Client: We have a nanobody and a target, a DUF488 domain-containing protein from unclassified Candidatus Rokubacteria.

Target sequence: MIRTKRIYEPGQIQDGNRVLVMRLWPRGIRKETVDLWLRDLGADPANIKAWKAGRLEWPEMRRRYLAGLRRPEAQASLAKLRALARLGRVTLLCSCEDETRCHRGLLKQALNRAPRRTQKHAGGTDP

Starting nanobody: QVQLQESGGGLVQPGGSLRLSCAASGTDLRVFPHGWYRQAPGKERELVASIIILGLTNYAESVEGRFTISRDNVKNTLYLQMNSLKPEDTAMYYCRDKRRGSWGQGTQVTVSS

Modelled complex:
């Protein structure tokens, strides 16, 4: 089962494998705090900036992040996460304060779904 | 209680090799992330290598290509194979459960002519 935590919260034994999902390394965080860095699963910094500035609404931020997960390098990182989660505990880390408005929450939801790898949006990817 | 016992240190010539061992109890190398650290005189402890449940590894830039971390899940033992040793690798070496981190006594590695 995959969990999430803000990177600035203290690490705990139940965190298991601590996986950073940010494009850029967060300021003030020592390298030992993170067990695996999967930067390809980070949200686009430009979209994060626009979201925080009020220039991008959450539904559009969500849509862009989920579309970005289709990149081959993001898919490779997702495969690593799924494999890790089958064998042990995984905690996804990013710097955002609100999990419900953050890519780590979206990623958790996507990875905790049933064995079908993806569930396509209605009208999504089929021609 | 997590208990970790390092061994395998010693004196070697530059270019030589050593294999460090870390016998672990009270922790499971398959479940919890573990690592090797080192501390040279007058310097802070630094992470040298780490390994997580899938066998994924990370290395400090200064040792990449020369050191290999591995584990034996049957013996619950962590290893550090150190090749092409340099005088700069001289330090006390420690293994540690990264989540429940007690430090062991360490094992001394000295690379000198």
């Amino acid at each position: 089962m995959i969990r999430t935590k803000r990177i600035y919260e203290p690490g705990q034994i139940q965190d298991g494998n601590r996986v950073l999902v940010m494009r850029l390394w967060p300021r003030g965080i020592r390298k030992e705090t993170v067990d695996l860095w999967l930067r390809d699963l980070g949200a686009d910094p430009a979209n994060i900036k626009a979201w925080k500035a009020g220039r991008l609404e959450w539904p559009e931020m969500r849509r862009r992040y989920l579309a970005g997960l289709r990149r081959p390098e993001a898919q490779a990182s997702l495969a690593k996460l799924r494999a890790l989660a089958r064998l042990g505990r995984v905690t996804l880390l990013c710097s955002c304060e609100d999990e419900t408005r953050c890519h780590r929450g979206l990623l958790k939801q996507a990875l905790n779904r049933a064995p079908r790898r993806t569930q396509k949006h209605a009208g999504g990817t089929d021609p | 209680q997590v208990q970790l016992q390092e061994s395998g240190g010693g004196l070697v010539q530059p270019g030589g090799s050593l294999r460090l061992s870390c016998a672990a109890s009270g922790t499971d190398l398959r479940v919890f992330p573990h690592g090797w650290y080192r501390q040279a005189p007058g310097k802070e402890r630094e992470l040298v290598a780490s390994i997580i449940i899938l066998g994924l590894t990370n290395y400090a830039e200064s040792v990449e290509g020369r050191f290999t971390i591995s584990r034996d899940n049957v013996k619950n033992t962590l290893y550090l194979q150190m090749n092409s040793l340099k005088p700069e690798d001289t330090a006390m070496y420690y293994c540690r459960d990264k989540r429940r981190g007690s430090w062991g006594q360490g094992t001394q590695v000295t690379v000198s002519s």

How does it sit on the target?

Consultant: It has no reliable predicted pose. All structures and binding changes here are computed, not observed. Numbering runs sequentially along each chain, not by an antibody scheme. Each variant is compared with the baseline, the best design so far.

Client: Does the Leu54Lys variant bind more tightly than the starting design?

Consultant: No, predicted binding is weaker. A hydrophobic CDR2 side chain becomes charged, but neither design docks convincingly, so contacts cannot say why. Leu54 stays.

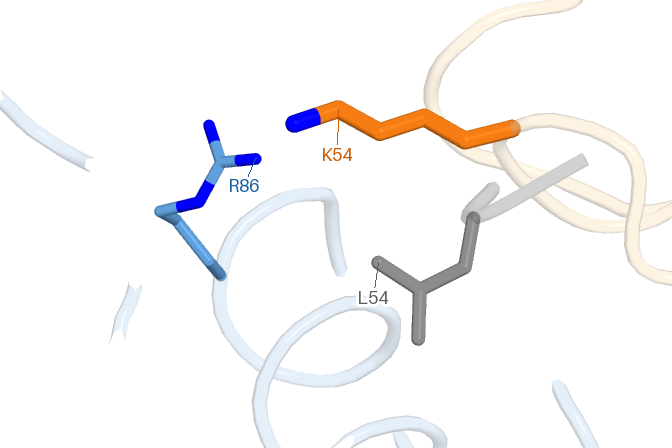
Leu54Lys near target Arg86, with the old binder laid onto the new pose, the old side chain gray, the new one orange and target residues blue. Only one of the repeated predictions is pictured each time, with dashes for its possible hydrogen bonds; the description keeps to bonds found in a majority of the models.

Client: Could Asn58Leu weaken the interaction?

Consultant: Unlikely; the prediction is that it strengthens it. A pose emerges, with this CDR2 leucine grazing target Lys31, Val34, Asp35 and Trp37. A nonpolar side chain may suit their carbon-rich parts better than an amide does. This becomes the baseline.

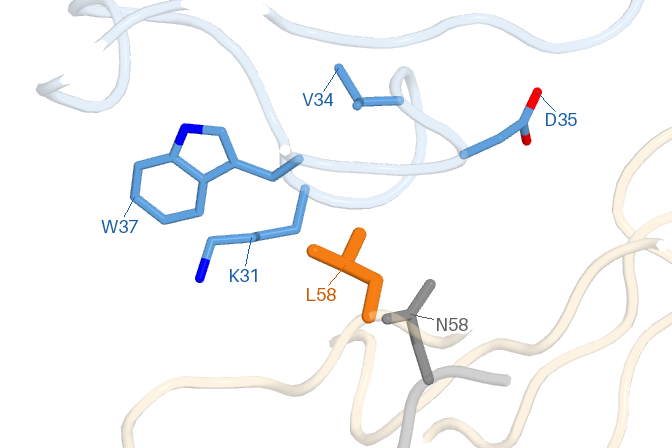
Asn58Leu with target Lys31, Val34, Asp35 and Trp37.

Client: Is binding better after Arg30Glu/Ile53Pro, or not?

Consultant: Better, as modelled. Position 30, in CDR1, has no lasting target contact with either residue. In CDR2, Ile53 lies against target Leu87, whereas Pro53 meets Leu84 on the same helix. Binder Arg99 also comes near target Arg18, a like charge. Proline may steady the loop, but neither substitution can take sole credit. Both carry forward.

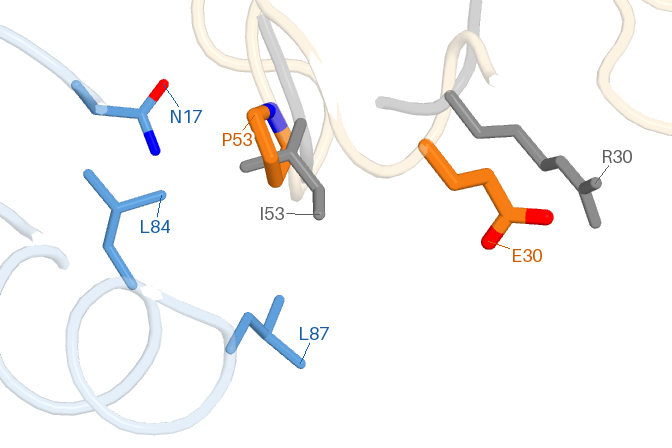
Arg30Glu/Ile53Pro with target Asn17, Leu84 and Leu87.

Client: We are deciding what to keep. Should Phe32Ile/Lys98Arg bind worse than the baseline?

Consultant: No, it is expected to bind about the same. Binder position 32, in CDR1, makes no consistent contact either way. In CDR3, Lys98 forms a salt bridge with target Asp35 and a hydrogen bond to the Val34 backbone. Arginine keeps both and adds the target's Glu32 backbone. Elsewhere, binder Pro33 leaves target Asp35, and binder Arg99 moves away from target Arg18. The baseline stands.

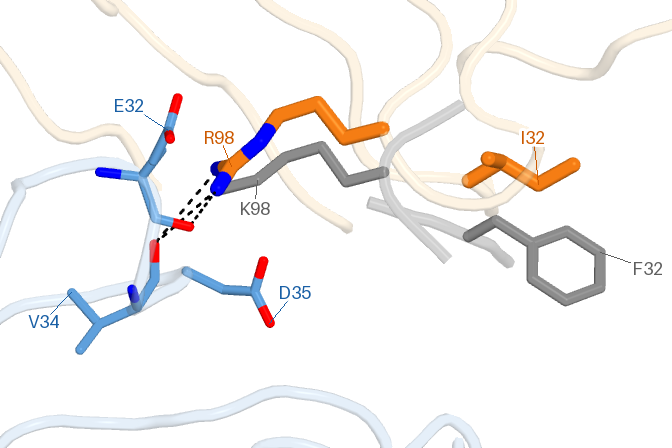
Lys98Arg in the Phe32Ile/Lys98Arg variant, with target Glu32, Val34 and Asp35.

Client: Does Arg99His bind the target more tightly than the baseline?

Consultant: No, computed binding is much weaker. Arg99, in CDR3, pairs with target Asp35, hydrogen-bonds to the Gly16 backbone and rests against Arg18 despite their shared charge. Histidine only brushes target Ile13, probably being too short and too weakly charged to do that work. Arg99 stays.

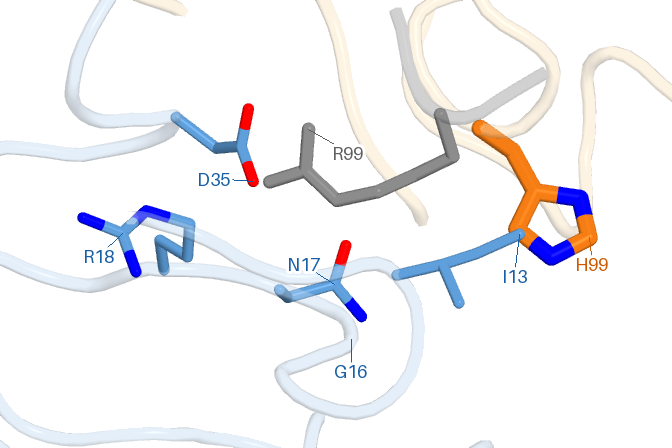
Arg99His with target Ile13, Gly16, Asn17, Arg18 and Asp35.

Client: Could Leu54Gly weaken the interaction?

Consultant: Yes, the predictions suggest it weakens it severely. In the baseline, Leu54 covers a hydrophobic helical patch of target Ala83, Leu84 and Leu87. Glycine has no side chain to offer, and the pose becomes uncertain. A need for nonpolar bulk would also fit the earlier lysine result. We keep leucine.

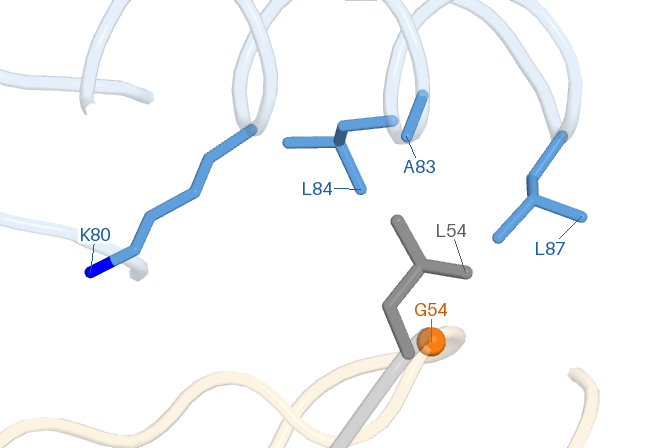
Leu54Gly with target Lys80, Ala83, Leu84 and Leu87.

Client: Is binding better after Gly55Asp/Lys98Arg?

Consultant: Not better; it is predicted to be essentially unchanged. Neither glycine nor aspartate at CDR2 position 55 holds a target contact. Arg98 retains the salt bridge to target Asp35, but its backbone partner switches from Val34 to Glu32. Binder Pro33 again loses target Asp35, and binder Arg99 draws away from target Arg18. Neither substitution is adopted.

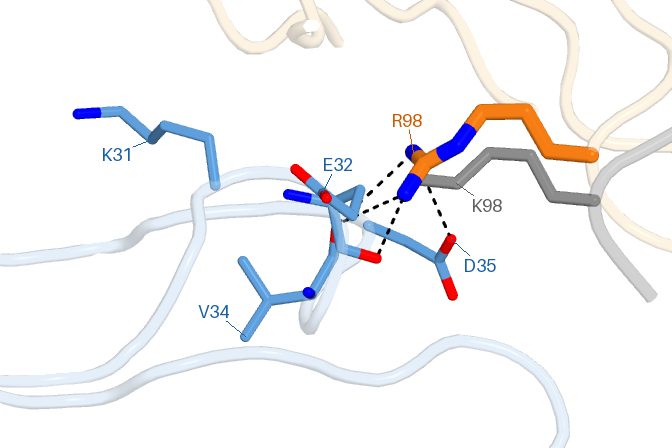
Lys98Arg in the Gly55Asp/Lys98Arg variant, with target Lys31, Glu32, Val34 and Asp35.

Client: Should we expect Leu58Gln/Lys98Glu to bind worse than the baseline?

Consultant: Yes, far worse by prediction, and without a dependable pose. Baseline Leu58 nestles against target Val34 and Asp35, and glutamine makes that position polar. Glutamate puts a negative charge where Lys98 pairs with the acidic Asp35. Either could be responsible, and both are dropped.

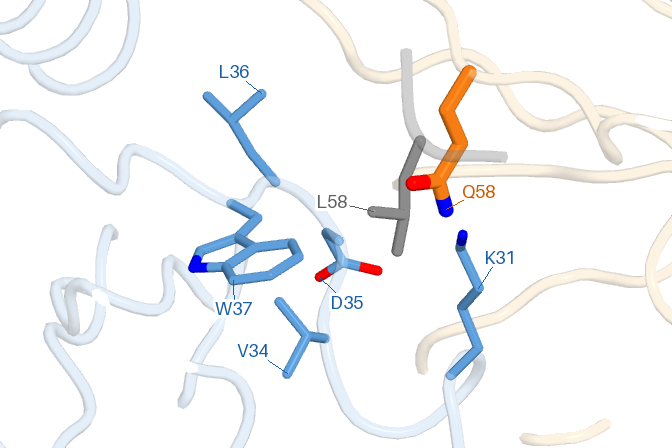
Leu58Gln in the Leu58Gln/Lys98Glu variant, with target Lys31, Val34, Asp35, Leu36 and Trp37.

Client: Does Lys98Arg alone bind more tightly than the baseline?

Consultant: No, modelled binding is much weaker. Arginine keeps the salt bridge to target Asp35 and trades the Val34 backbone for that of Glu32. It does the same alongside Gly55Asp with no overall penalty, so these contacts do not explain the drop. Lys98 stays, and even a charge-preserving swap cannot be assumed safe.

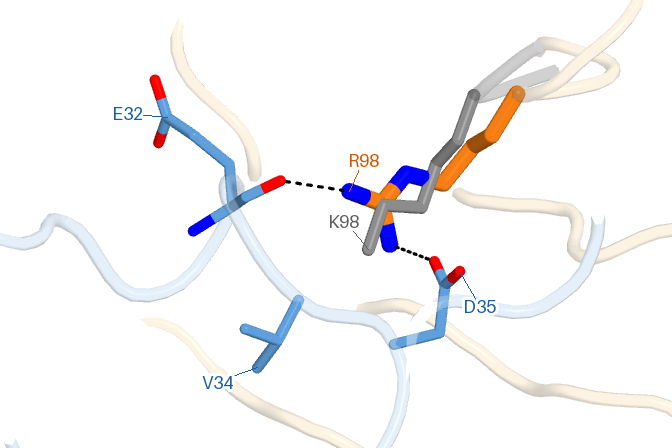
Lys98Arg with target Glu32, Val34 and Asp35.

Client: Could Pro53Ile/Leu58Asn weaken the interaction?

Consultant: Yes, it is expected to weaken it greatly. Both positions revert to their starting residues, giving up Pro53 against target Leu84 and Leu58 against target Val34 and Asp35. No clear pose remains, so binder Glu30 does not appear sufficient to hold one. The baseline is unchanged.

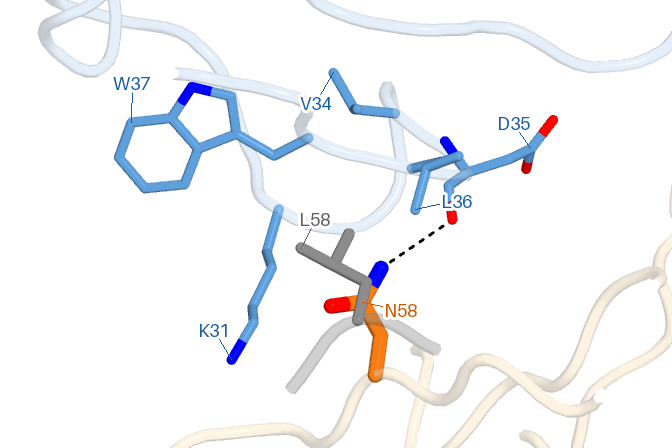
Leu58Asn in the Pro53Ile/Leu58Asn variant, with target Lys31, Val34, Asp35, Leu36 and Trp37.

Client: Is binding better after Pro33Trp/Leu56Thr, or not?

Consultant: It is predicted to be far worse. Pro33, in CDR1, sits against target Asp35, and Leu56, in CDR2, against target Leu36 and Lys80. The variant has no settled pose. Tryptophan may crowd the interface, or the smaller, more polar threonine may pack poorly; the pair cannot tell us which. We keep neither.

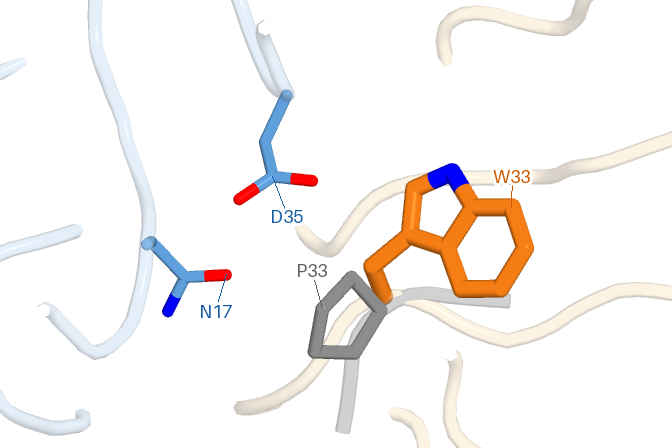
Pro33Trp in the Pro33Trp/Leu56Thr variant, with target Asn17 and Asp35.

Client: Should Leu58Asn/Lys98Arg bind worse than the baseline?

Consultant: Yes, computed binding is worse. Asn58 loses target Val34 and only skims Asp35, while Arg98 keeps its salt bridge and bonds to the target's Glu32 backbone instead of Val34. The pose shifts: binder Val31 gains a backbone hydrogen bond to target Asn17, and Pro53 meets target Asn17 and Leu87. However, framework Glu44 and Arg45 release target Arg30, and framework Leu47 releases target Lys31. The gains seem not to cover the losses, and the baseline holds.

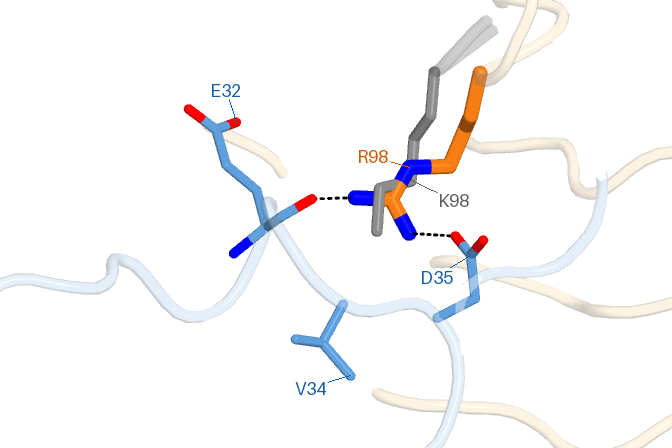
Lys98Arg in the Leu58Asn/Lys98Arg variant, with target Glu32, Val34 and Asp35.

Client: Does Pro33Ala/Leu54Asn bind more tightly than the baseline?

Consultant: No, predicted binding is much weaker, and the nanobody cannot be placed with confidence. It gives up the proline against target Asp35 and the leucine on target Ala83, Leu84 and Leu87. Polar asparagine plausibly suits that patch poorly, though alanine may contribute too. Both are set aside.

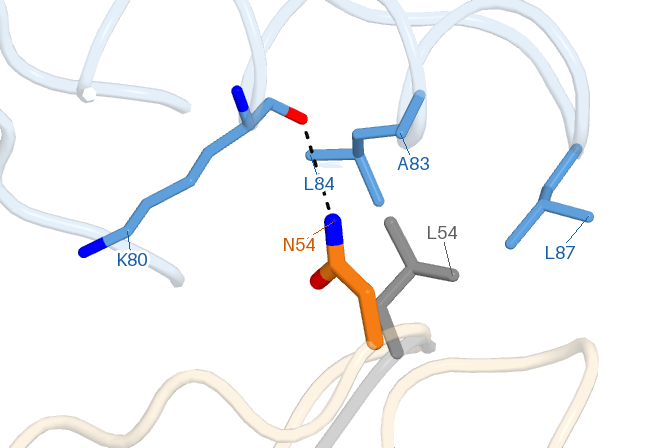
Leu54Asn in the Pro33Ala/Leu54Asn variant, with target Lys80, Ala83, Leu84 and Leu87.

Client: Could Ser50Asn weaken the interaction?

Consultant: Unlikely; it should strengthen it, according to the predictions. Ser50, in CDR2, hydrogen-bonds to the backbone of target Asp35. Asparagine keeps that bond and also packs against the residue, while binder Lys98 gains a bond to the target's Glu32 backbone. The slightly larger side chain may fill space while staying polar. This is the new baseline.

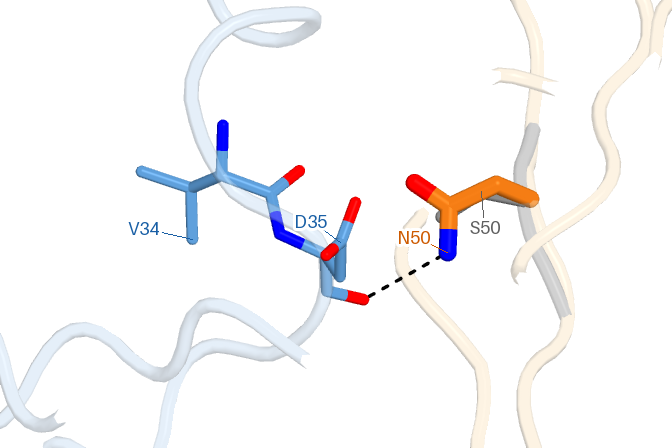
Ser50Asn with target Val34 and Asp35.

Client: Is binding better after Lys98Leu?

Consultant: No, it is modelled as far worse, with no trustworthy pose. Leucine can replace neither the salt bridge to target Asp35 nor the hydrogen bonds to the Glu32 and Val34 backbones. Positive charge seems necessary here, although arginine suggests it is not sufficient. Lys98 remains.

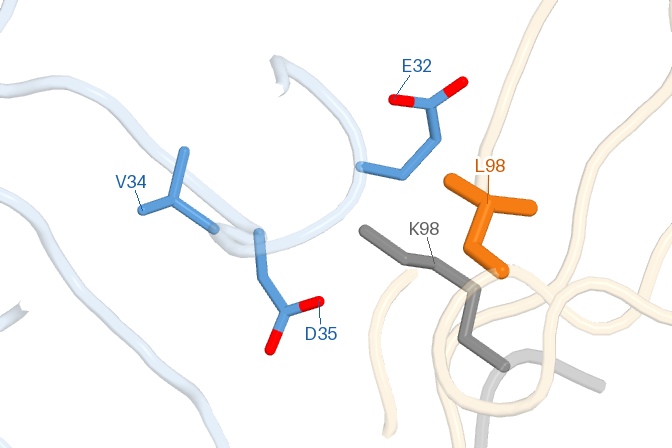
Lys98Leu with target Glu32, Val34 and Asp35.

Client: In deciding what to keep, should we expect Glu30Arg/Pro53Ile to bind worse?

Consultant: Yes, it is predicted to be worse than the baseline. Binder position 30 still has no stable contact. Ile53 lies on target Leu87 in place of proline on Leu84, and binder Pro33 loses target Asp35. This undoes the earlier pair, again without separating its members. Glu30 and Pro53 stay.

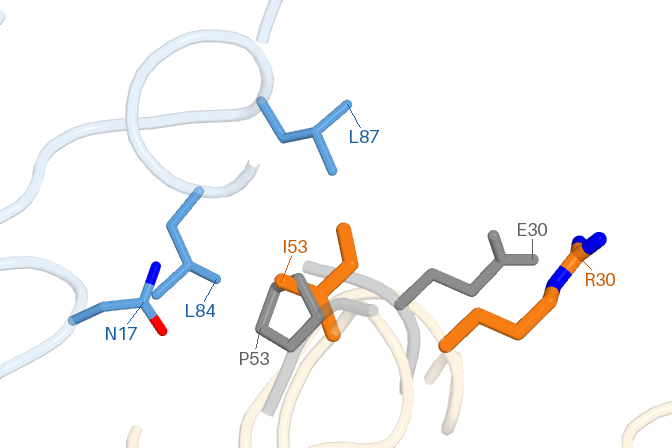
Glu30Arg/Pro53Ile with target Asn17, Leu84 and Leu87.

Client: Does Leu58Phe bind more tightly than the baseline?

Consultant: No, expected binding is much weaker. Leucine fits against target Val34 and Asp35, whereas phenylalanine lies against Trp25, Lys31 and Trp37. The ring finds new partners but may be too bulky for leucine's place, so hydrophobicity alone seems insufficient. Leu58 stays.

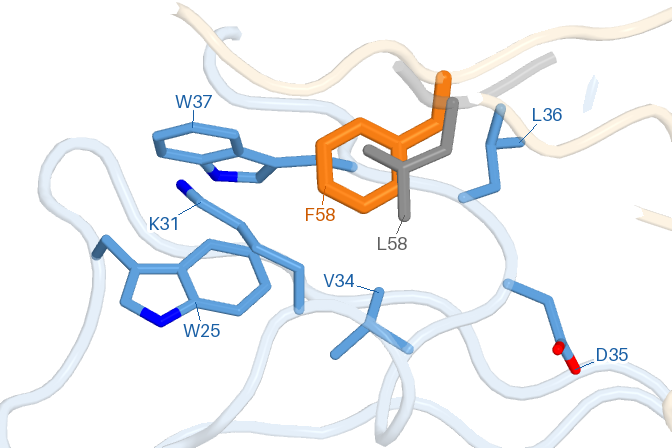
Leu58Phe with target Trp25, Lys31, Val34, Asp35, Leu36 and Trp37.

Client: Which design is best overall?

Consultant: The one carrying Arg30Glu/Ser50Asn/Ile53Pro/Asn58Leu. It is predicted to bind far better than the start, with a confidently modelled interface.

Its sequence is: QVQLQESGGGLVQPGGSLRLSCAASGTDLEVFPHGWYRQAPGKERELVANIIPLGLTLYAESVEGRFTISRDNVKNTLYLQMNSLKPEDTAMYYCRDKRRGSWGQGTQVTVSS

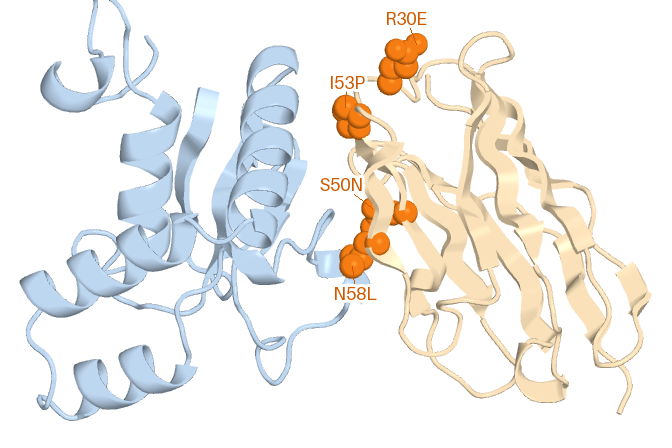
The whole final complex, with the target pale blue, the binder pale orange and side chains that differ from the start as orange spheres.

Client: What does this target want from a binder?

Consultant: The predictions favor surrounding target Asp35. Binder Lys98 and Arg99 both form salt bridges with it and hydrogen-bond to target backbone groups. Asn50 bonds to its backbone, while Pro33 and a medium-sized, nonpolar Leu58 pack against it.

They also favor nonpolar CDR2 side chains on the neighbouring patch: Leu54 on target Ala83, Leu84 and Leu87, Pro53 on Leu84, and Leu56 on Leu36 and Lys80. Pro53 is supported together with binder Glu30, never alone. Binder Ile52 lies across target Asn17, Asp35, Leu36 and Leu84, and framework Tyr37, Glu44, Arg45 and Leu47 hold target Arg30 to Glu32, though no variant tests those positions.

In the binder, the predictions argue against glycine or polar residues at 54, amides or phenylalanine at 58, histidine at 99, and replacing Lys98, even with arginine.